# Heavy- and light-chain changes in an antibody against a DUF2283 domain-containing protein

A lysine near the end of a helix gave this site its character: a long, positively charged side chain, followed closely by a glycine-containing loop and faced by a second loop and the edge of a strand. The target was a DUF2283 domain-containing protein, and the binder was an antibody Fv with one heavy and one light chain. All structures and outcomes below were computed; none was measured in an assay.

Target: MKEPYLEVTFRHGQPLAAYLYLPRQQGEKSRKTAKAGQGLIIDFGESGNPIGIEITAPSNVTADDINCVLVKLGLSRISNKELAPLHAA

Starting binder: VH: EVKLLESGPGLVQPSQTLSLTCTVSGFDDSGSTDSWVRQPPGKGLEWIAAIWDSGNTKYNSALKSRLSINRDTSKSQVFLKMNSLQTEDTAIYFCTRSYADVGLLYWGPGTMVTVSS VL: DIQMTQSPPSLSASLGDKVTITCQASQDVGIQLAWYQQKPGKAPRQLIRYTNQLTLGTPSRFSGSGSGRDFSFSISNVASEDIASYYCLQWRSGYTFGAGTKLEIK

Predicted complex (target, then binder):
């Protein structure tokens, strides 16, 4: 997998949680986590590389919050269009 | 954005101690790893030392006996000391910072250190 | 200590060429291998980390591959702004750079 993509879990039409998948080796799983504020949690794989961002409270996080974490990790920003499902009505 | 800036003495004499400072701005020090890398004129890159957020340090084994890396998180500064300088230590010295285990991500512009009598 | 053998030490290319640089580690480094570009008078810039993962701002014409001990870095469609020295770095155990490859454009 080479590009980030967002998976959002909905309940009764409202975003409940989300996960932003980051580039990783095939089959690589989270081994460690770190809190990044705003209900964001960075997942690290076996190699120590960042492989995902858990979004535990979509209503409490902005696109800027997520992109700040991505830039800090040296990764490209994600467009507001791609992040729009986080705040779908 | 992360910015790093090295400062140092420029010219030093053999046998003296080198003291370098790297000032980091942009993000706080949380979760960060800092390194020093040097490059002699016309030659390749040589990693020297690293310090982790934990306070753990690691040094290039060939230089370890002469090196000390420390940091002051209240000022967002990283320090390198190198004892017993020789002319072979003449190089550009870079500091680097990463906020995850992704190699050496952010770099300063480097500072030239010349060791000459 | 892990040694990195990088080749070639220099190469010359025409605009639009594809060039390939290799690094071989003395021990298994998994995928903890990065590639750096250094233009004259500038600090190095990370182009690729974890063997094939592009760093922020790296054009897609740069690529990496390999694992374990053998790694490759390629530039497709070489442009004049690619004139630089290129270095691999392993950080599985300590930090070790390759000796570098100087790329010149004809």
């Amino acid at each position: 997998m080479k590009e980030p993509y967002l998976e959002v879990t909905f309940r009764h039409g409202q975003p409940l949680a989300a996960y932003l998948y980051l580039p990783r080796q095939q089959g690589e799983k989270s081994r460690k986590t770190a809190k990044a504020g705003q209900g964001l949690i960075i997942d690290f794989g076996e190699s120590g590389n960042p492989i995902g961002i858990e979004i535990t409270a979509p209503s409490n996080v902005t696109a800027d919050d997520i992109n700040c974490v991505l830039v800090k990790l040296g990764l490209s920003r994600i467009s507001n269009k791609e992040l729009a499902p986080l705040h779908a009505a | 954005e992360v910015k790093l800036l090295e400062s140092g003495p420029g010219l030093v004499q053999p046998s003296q101690t080198l003291s370098l400072t790297c000032t980091v701005s942009g993000f706080d020090d949380s979760g960060s790893t800092d390194s020093w890398v040097r490059q002699p004129p016309g030659k390749g890159l040589e990693w020297i030392a690293a310090i982790w957020d934990s306070g753990n340090t690691k040094y290039n084994s060939a230089l370890k006996s002469r090196l000390s890396i420390n940091r002051d998180t209240s000022k967002s500064q990283v320090f390198l000391k190198m004892n017993s300088l020789q002319t072979e230590d003449t190089a550009i010295y870079f500091c680097t910072r990463s906020y995850a285990d992704v190699g050496l991500l952010y770099w300063g512009p480097g500072t030239m250190v010349t060791v000459s009598s | 200590d892990i040694q990195m053998t990088q080749s070639p030490p220099s190469l010359s290319a025409s605009l639009g060429d594809k060039v390939t640089i290799t690094c071989q580690a003395s021990q298994d480094v998994g995928i903890q291998l990065a590639w750096y570009q250094q233009k004259p008078g500038k600090a190095p810039r990370q182009l690729i980390r974890y063997t094939n993962q592009l760093t922020l701002g790296t054009p897609s014409r740069f690529s990496g591959s390999g694992s374990g001990r053998d790694f490759s870095f390629s530039i497709s469609n070489v442009a004049s702004e690619d004139i630089a020295s290129y270095y691999c770095l392993q950080w599985r155990s300590g930090y070790t750079f390759g000796a570098g490859t100087k790329l010149e454009i004809k």

Residues were numbered sequentially along each chain, not by an antibody scheme. The lysine was target Lys72. In the starting model, heavy Phe27 and Tyr99 lay against it, while the side chain of heavy Tyr106 hydrogen-bonded to the backbone of target Val71. Heavy Leu105, light Arg49 and light Leu56 met at target Gly74, and light Tyr50 reached the loop holding target Ser47 and Asn49. Each mutant was compared with the running best and replaced it only if predicted to bind better.

## 1. Heavy A100G

Ala100 sat in the third heavy-chain loop, where it only grazed target Phe44 and Leu73. The change removed its methyl group. It was A100G whose consequences for binding were modelled here, and predicted binding improved, so Gly100 was carried forward. The new residue still made only slight contact, now with Phe44 and Gly48. Elsewhere, heavy Asp28 gained a salt bridge with Lys72, and the backbone of heavy Asp101 bonded to that of Gly48. These added polar contacts may account for the gain.

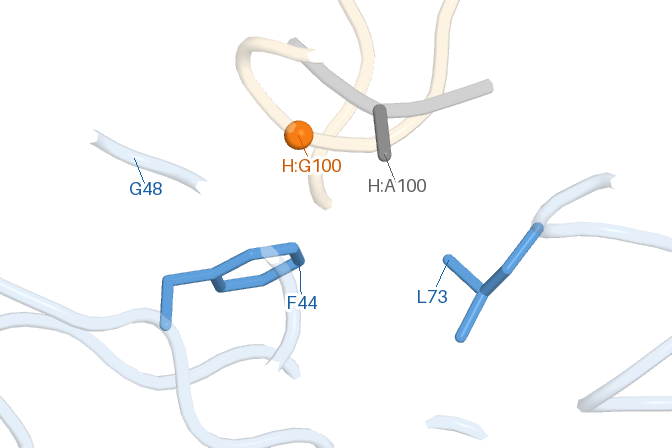
Close-up of heavy A100G with target Phe44, Gly48 and Leu73; the old side chain is gray, the new one orange and the target's residues blue. Each close-up shows one of several predicted models, with close polar atoms joined by dashes; the text follows the consensus of the predictions, so the two can differ.

## 2. Heavy D101P and Y106D with light I31L and L56F

Heavy Asp101 contacted target Gly48 and held it by a backbone hydrogen bond. The side chain of heavy Tyr106 bonded to the backbone of Val71 and Lys72. Light Ile31 lay against Gln25, and light Leu56 covered Val71, Gly74 and Leu75 while its backbone bonded to Gly74's. With all four changes, the binder was predicted to be far looser than the running best, which stood. The model gave no trustworthy placement, so new contacts cannot be described. Aspartate lacks tyrosine's aromatic ring, which may have mattered, but the four effects cannot be separated.

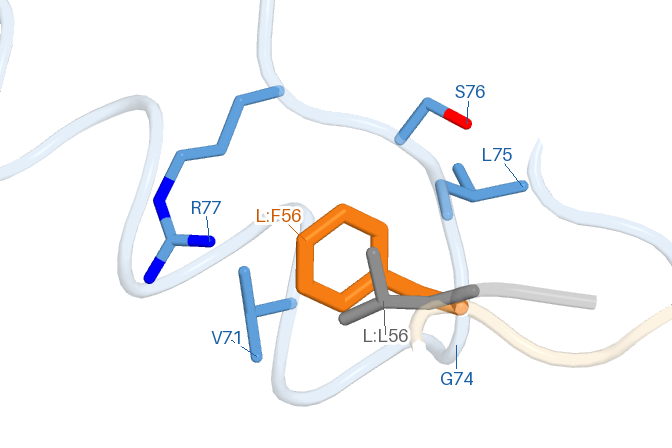
Close-up of light L56F with target Val71, Gly74, Leu75, Ser76 and Arg77.

## 3. Heavy F27Y

Phe27, in the first heavy-chain loop, rested against target Lys72. The change kept the aromatic ring and added a hydroxyl group. With F27Y in place, the binder was predicted to bind the target better, and Tyr27 joined Gly100 in the running best. Tyr27 touched the same lysine, so the listed contacts did not explain the gain.

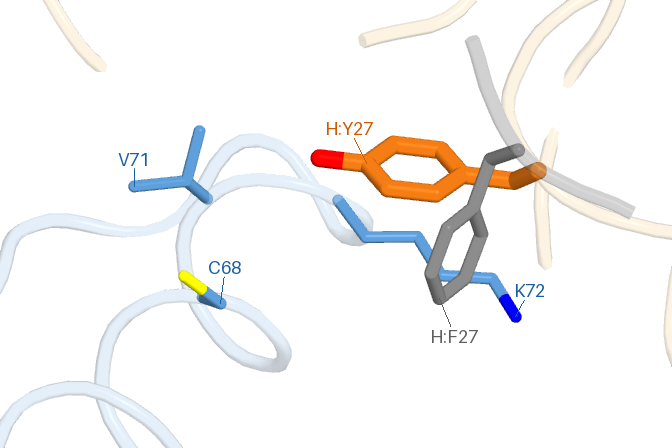
Close-up of heavy F27Y with target Cys68, Val71 and Lys72.

## 4. Light L56M

Light Leu56 lay over target Val71, Gly74 and Leu75, with its backbone bonded to that of Gly74. Methionine is also apolar, but longer and more flexible. The way I see it, L56M was a predicted loss for binding, and leucine stayed. Met56 kept every one of these contacts and added Ser76. Heavy Tyr106, however, lost its bond to the backbone of Lys72, which may have contributed to the loss.

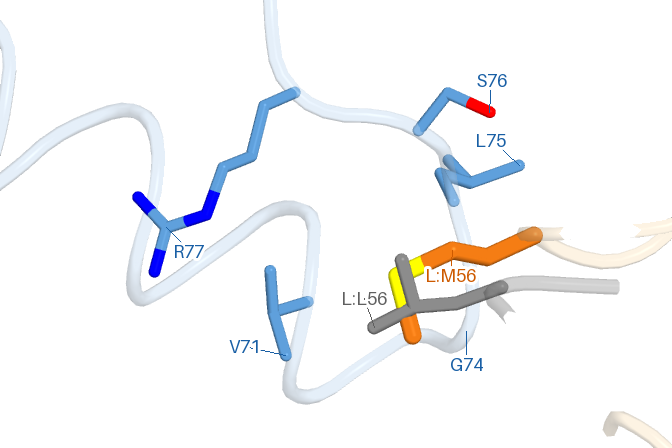
Close-up of light L56M with target Val71, Gly74, Leu75, Ser76 and Arg77.

## 5. Heavy G100Y, V102E and Y106H with light L56F

Heavy Gly100 grazed target Phe44 and Gly48, and heavy Val102 lay against Pro50. Heavy Tyr106 touched Lys72 and bonded through its side chain to the backbone of Val71 and Lys72. Light Leu56 held its place over Val71, Gly74 and Leu75. The binder with these four changes was predicted to underperform the running best by a wide margin, and none was kept. Its modelled placement was too uncertain to read contacts from. Glutamate put a charge where apolar valine had met proline, a plausible handicap, though no single change can be blamed.

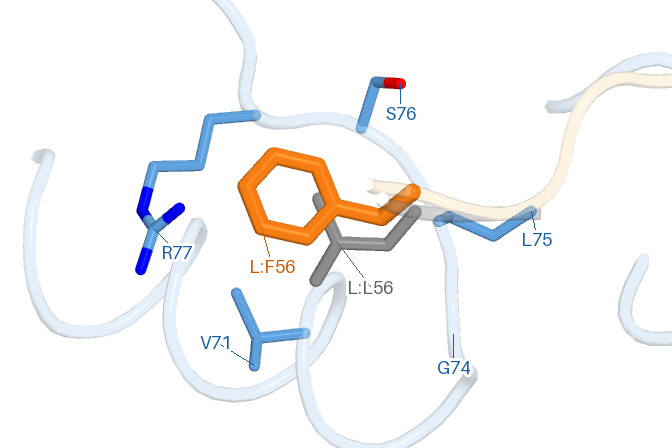
Close-up of light L56F, laid onto the earlier design's pose, with target Val71, Gly74, Leu75, Ser76 and Arg77.

## 6. Heavy L105T

Leu105, late in the third heavy-chain loop, rested against target Gly74. Threonine is smaller and more polar. For L105T, the predicted direction of binding was steeply downward, and leucine was retained. Thr105 only skimmed Gly74. Heavy Tyr106 moved onto that glycine but lost its bond to the backbone of Lys72, and light Arg49 no longer lay against Gly74. The likely reason was the loss of leucine's larger apolar surface.

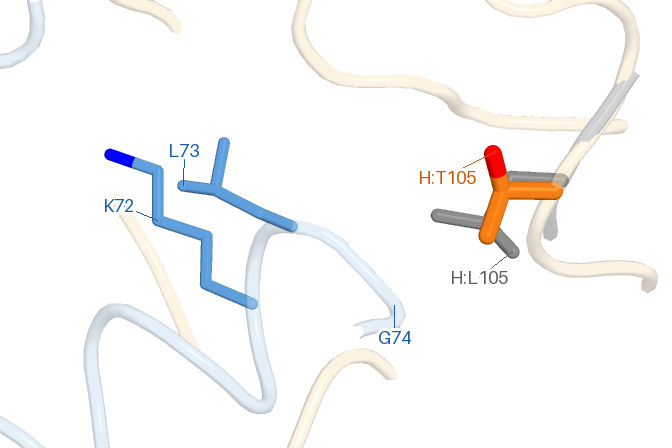
Close-up of heavy L105T with target Lys72, Leu73 and Gly74.

## 7. Heavy G100A

This change restored the starting alanine at heavy position 100, now beside Tyr27. Gly100 made only faint contact with target Phe44 and Gly48. It was G100A whose consequences were modelled here, and predicted binding worsened greatly, so glycine stayed. The direction agreed with the first mutant, but the binder had no reliable modelled position, and contacts could not explain the size of the drop.

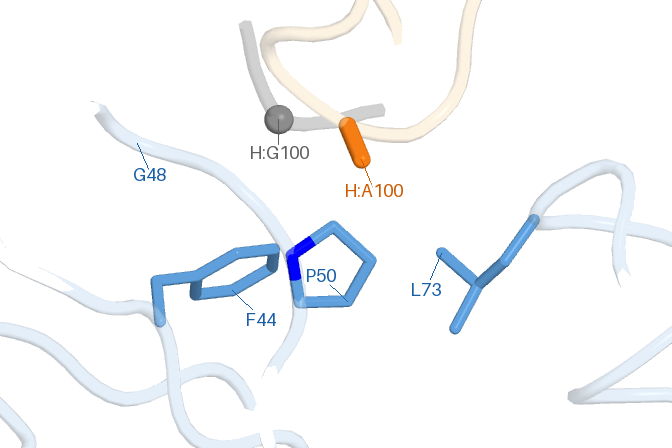
Close-up of heavy G100A with target Phe44, Gly48, Pro50 and Leu73.

## 8. Heavy S30K, G31R and D53K with light L56F

Heavy Ser30 brushed target Ala34, Lys35 and Lys72, and heavy Gly31 brushed Ala34 and Phe44. Heavy Asp53 formed a salt bridge with Lys32. Light Leu56 covered Val71, Gly74 and Leu75. With these changes together, the binder was predicted to be much looser than the running best, which was left unchanged. No dependable contacts could be assigned. Three new positive side chains near target lysines would be expected to repel them, although the phenylalanine change came in the same mutant.

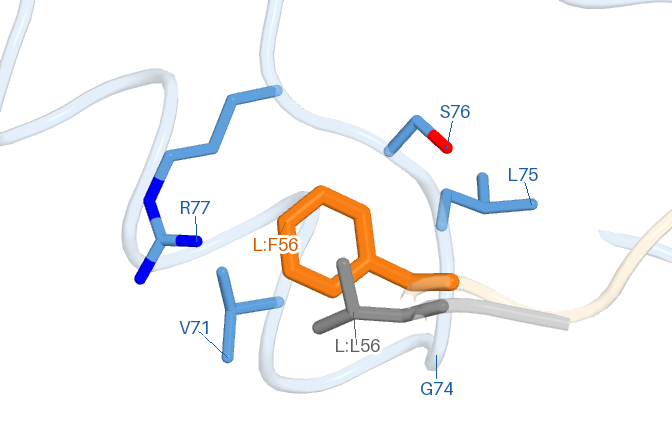
Close-up of light L56F, laid onto the earlier design's pose, with target Val71, Gly74, Leu75, Ser76 and Arg77.

## 9. Heavy D101G

Asp101 lay against target Gly48 and was joined to it by a backbone-to-backbone hydrogen bond. Glycine has no side chain beyond a hydrogen. With D101G in place, the binder was predicted to bind the target far worse, and aspartate remained. Gly101 kept the backbone bond but lost the broader contact with Gly48. The missing side chain probably contributed.

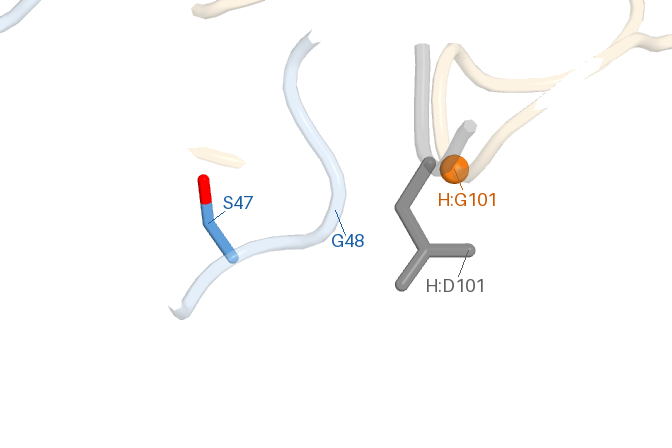
Close-up of heavy D101G with target Ser47 and Gly48.

## 10. Heavy G31L, T33I and G100A with light L56M

Heavy Gly31 and Gly100 both grazed target Phe44, with Gly31 also near Ala34 and Gly100 near Gly48. Heavy Thr33 had no steady target contact. Light Leu56 covered Val71, Gly74 and Leu75. The way I see it, this combination was a predicted gain for binding, and all four changes were carried forward.

Leu31 now lay against Ala34 and Ala100 against Phe44, while Ile33 still had no steady contact. Met56 touched Val71, Leu75 and Ser76 and kept its backbone bond to Gly74. Light Ile31 gained Ser47, but heavy Asp53 lost its salt bridge with Lys32 and heavy Asp101 lost both contacts with Gly48. Added apolar contact at heavy 31 and 100 may have outweighed those losses. Ala100 and Met56 had each been predicted worse alone in earlier backgrounds, so their value appeared to depend on context.

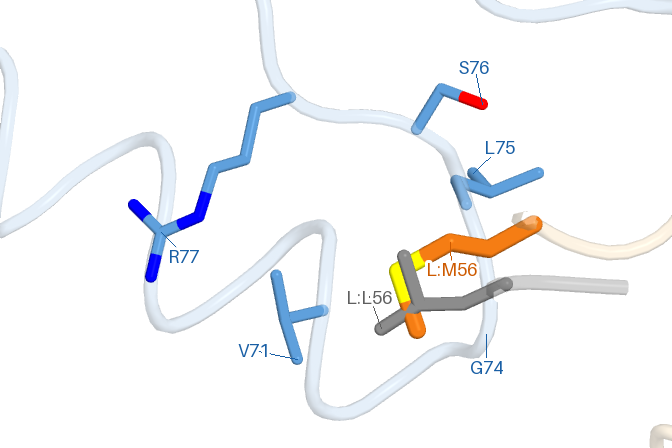
Close-up of light L56M with target Val71, Gly74, Leu75, Ser76 and Arg77.

## 11. Heavy Y27N

Heavy Tyr27 lay against target Lys72. Asparagine is polar but smaller, and has no ring. The binder with Y27N was predicted to match the running best, and tyrosine was kept. Asn27 still touched Lys72, which suggests that this contact did not require an aromatic ring.

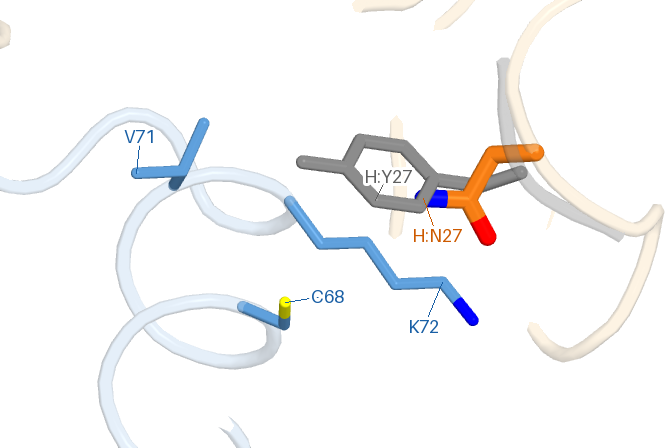
Close-up of heavy Y27N with target Cys68, Val71 and Lys72.

## 12. Heavy W52S

Trp52, in the second heavy-chain loop, had no steady contact with the target. The change replaced a large aromatic side chain with a small polar one. For W52S, predicted binding moved in neither direction, and tryptophan stayed. Ser52 also had no steady contact, consistent with a position outside the working interface.

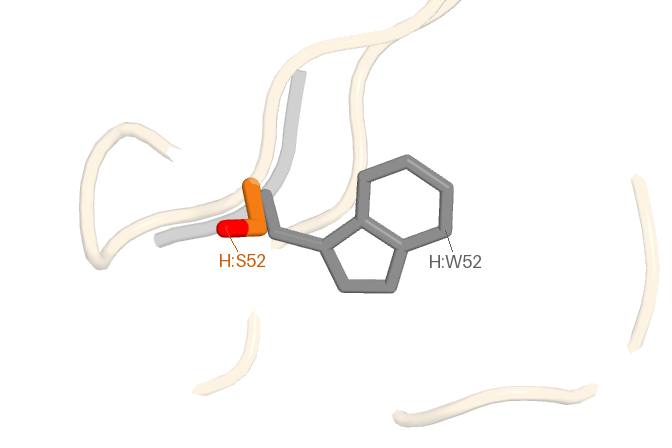
Close-up of heavy W52S, with no target residue close enough to be drawn.

## 13. Light M56L

Light Met56 touched target Val71, Leu75 and Ser76, and its backbone bonded to that of Gly74. This change restored the starting leucine. It was M56L whose consequences were modelled here, and predicted binding worsened, so methionine stayed. Leu56 kept all those contacts and even regained Gly74, so the contacts did not explain the loss.

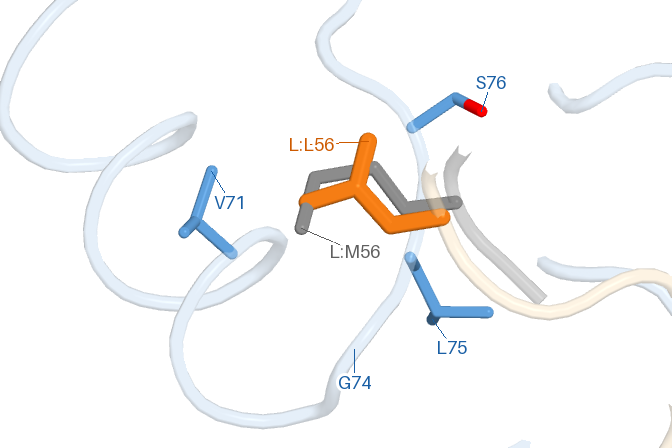
Close-up of light M56L with target Val71, Gly74, Leu75 and Ser76.

## 14. Heavy Y27F

Tyr27 still rested against target Lys72, and the change returned the starting phenylalanine. With Y27F, the binder was predicted to be on par with the running best, which was unchanged. Phe27 touched Cys68 and Val71 as well as Lys72. The wider apolar contact brought no predicted advantage, and the hydroxyl group was not needed in this background.

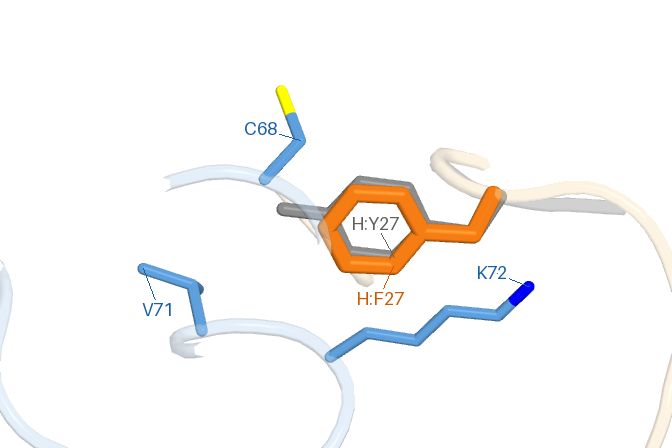
Close-up of heavy Y27F with target Cys68, Val71 and Lys72.

## 15. Heavy S30T

Heavy Ser30 lightly touched target Lys35 and Lys72. Threonine keeps the hydroxyl group and adds a methyl. With S30T in place, the binder was predicted to bind the target about the same, and serine remained. Thr30 made the same faint contacts, as might be expected from so similar a side chain.

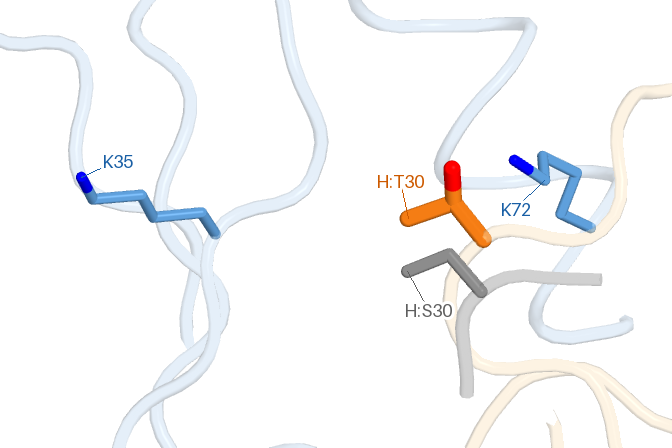
Close-up of heavy S30T with target Lys35 and Lys72.

## 16. Heavy N56S

Heavy Asn56, distinct from light residue 56, had no steady contact with the target. Serine is smaller but also polar. The way I see it, N56S was a predicted non-event for binding, and asparagine was kept. Ser56 likewise found no steady contact, which fits the flat outcome.

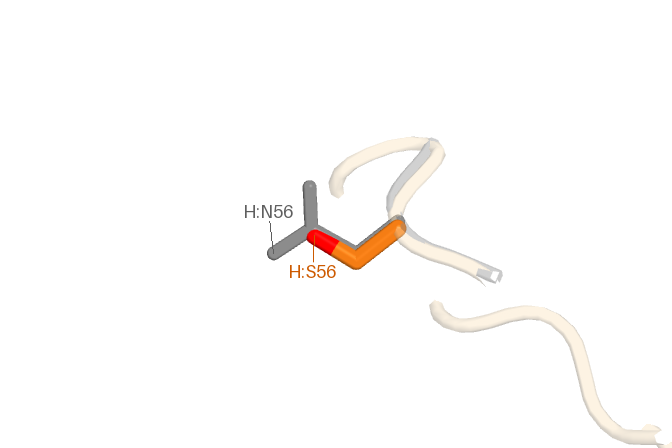
Close-up of heavy N56S, with no target residue close enough to be drawn.

## 17. Heavy D28N, L31I, Y99F and Y106W

Heavy Asp28 formed a salt bridge with target Lys72, which Tyr99 also touched. Heavy Leu31 lay against Ala34, and the side chain of heavy Tyr106 bonded to the backbone of Val71. The binder with these four changes was predicted to underperform the running best by a large margin, and none was adopted.

Asn28 had no steady contact. Ile31 reached Ala34 and Phe44, Phe99 stayed on Lys72, and Trp106 lay against Val71 while bonding to the backbone of Lys72. Heavy Ala100 gained Pro50, heavy Asp101 gained Gly48 and light Met56 gained Gly74, whereas light Ile31 lost Ser47. Neutral asparagine cannot replace aspartate's salt bridge, a likely cost, but its share was not isolated.

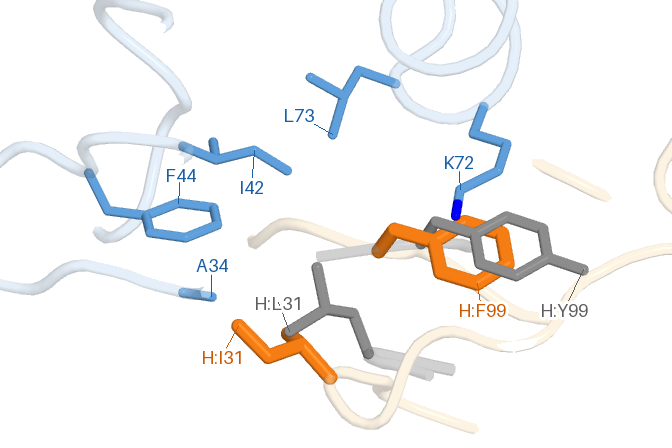
Close-up of heavy L31I and Y99F with target Ala34, Ile42, Phe44, Lys72 and Leu73.

## The overall best design

The overall best was the binder carrying heavy Tyr27, Leu31 and Ile33 with light Met56; heavy position 100 had returned to its starting alanine. It was predicted to bind far better than the starting design, with a confidently modelled interface.

Final binder: VH: EVKLLESGPGLVQPSQTLSLTCTVSGYDDSLSIDSWVRQPPGKGLEWIAAIWDSGNTKYNSALKSRLSINRDTSKSQVFLKMNSLQTEDTAIYFCTRSYADVGLLYWGPGTMVTVSS VL: DIQMTQSPPSLSASLGDKVTITCQASQDVGIQLAWYQQKPGKAPRQLIRYTNQLTMGTPSRFSGSGSGRDFSFSISNVASEDIASYYCLQWRSGYTFGAGTKLEIK

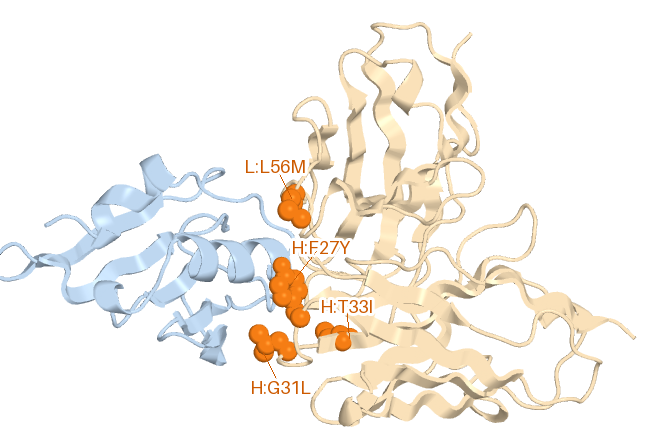
The whole final complex, with the target pale blue, the binder pale orange and the side chains that differ from the start shown as orange spheres.

## What this target wants from a binder

The predictions favored a compact, largely apolar contact around target Gly74, framed by polar contacts. Heavy 105 called for a sizeable apolar side chain: leucine far outperformed threonine. Light 56 accepted leucine or methionine according to background, so it should be judged together with its neighbors. Phenylalanine there appeared only in losing combinations and was never tested alone.

Around target Lys72, the final model favored an acidic residue at heavy 28 and an aromatic one at heavy 99, though both were changed only in combination. Heavy 27 was tolerant in the final background, despite the earlier gain from tyrosine. Adding positive charge near the target's lysines is best avoided, with the caution that this too was tested only in combination.

Near target Ala34 and Phe44, apolar leucine at heavy 31 and alanine at heavy 100 belonged to a favorable set, but glycine had been better at heavy 100 in the earlier background. Heavy Asp101 was worth keeping over glycine, at least before that set was introduced. Heavy Tyr106, whose side chain bonded to the target's helix backbone, was replaced only in losing combinations, so keeping it is the cautious choice. Light Arg49, Tyr50 and Gln53 supplied further contacts but were never varied, so their importance remains an inference. Heavy 52 and 56 had no steady contact and tolerated serine, which makes them poor places to seek large gains through similar changes.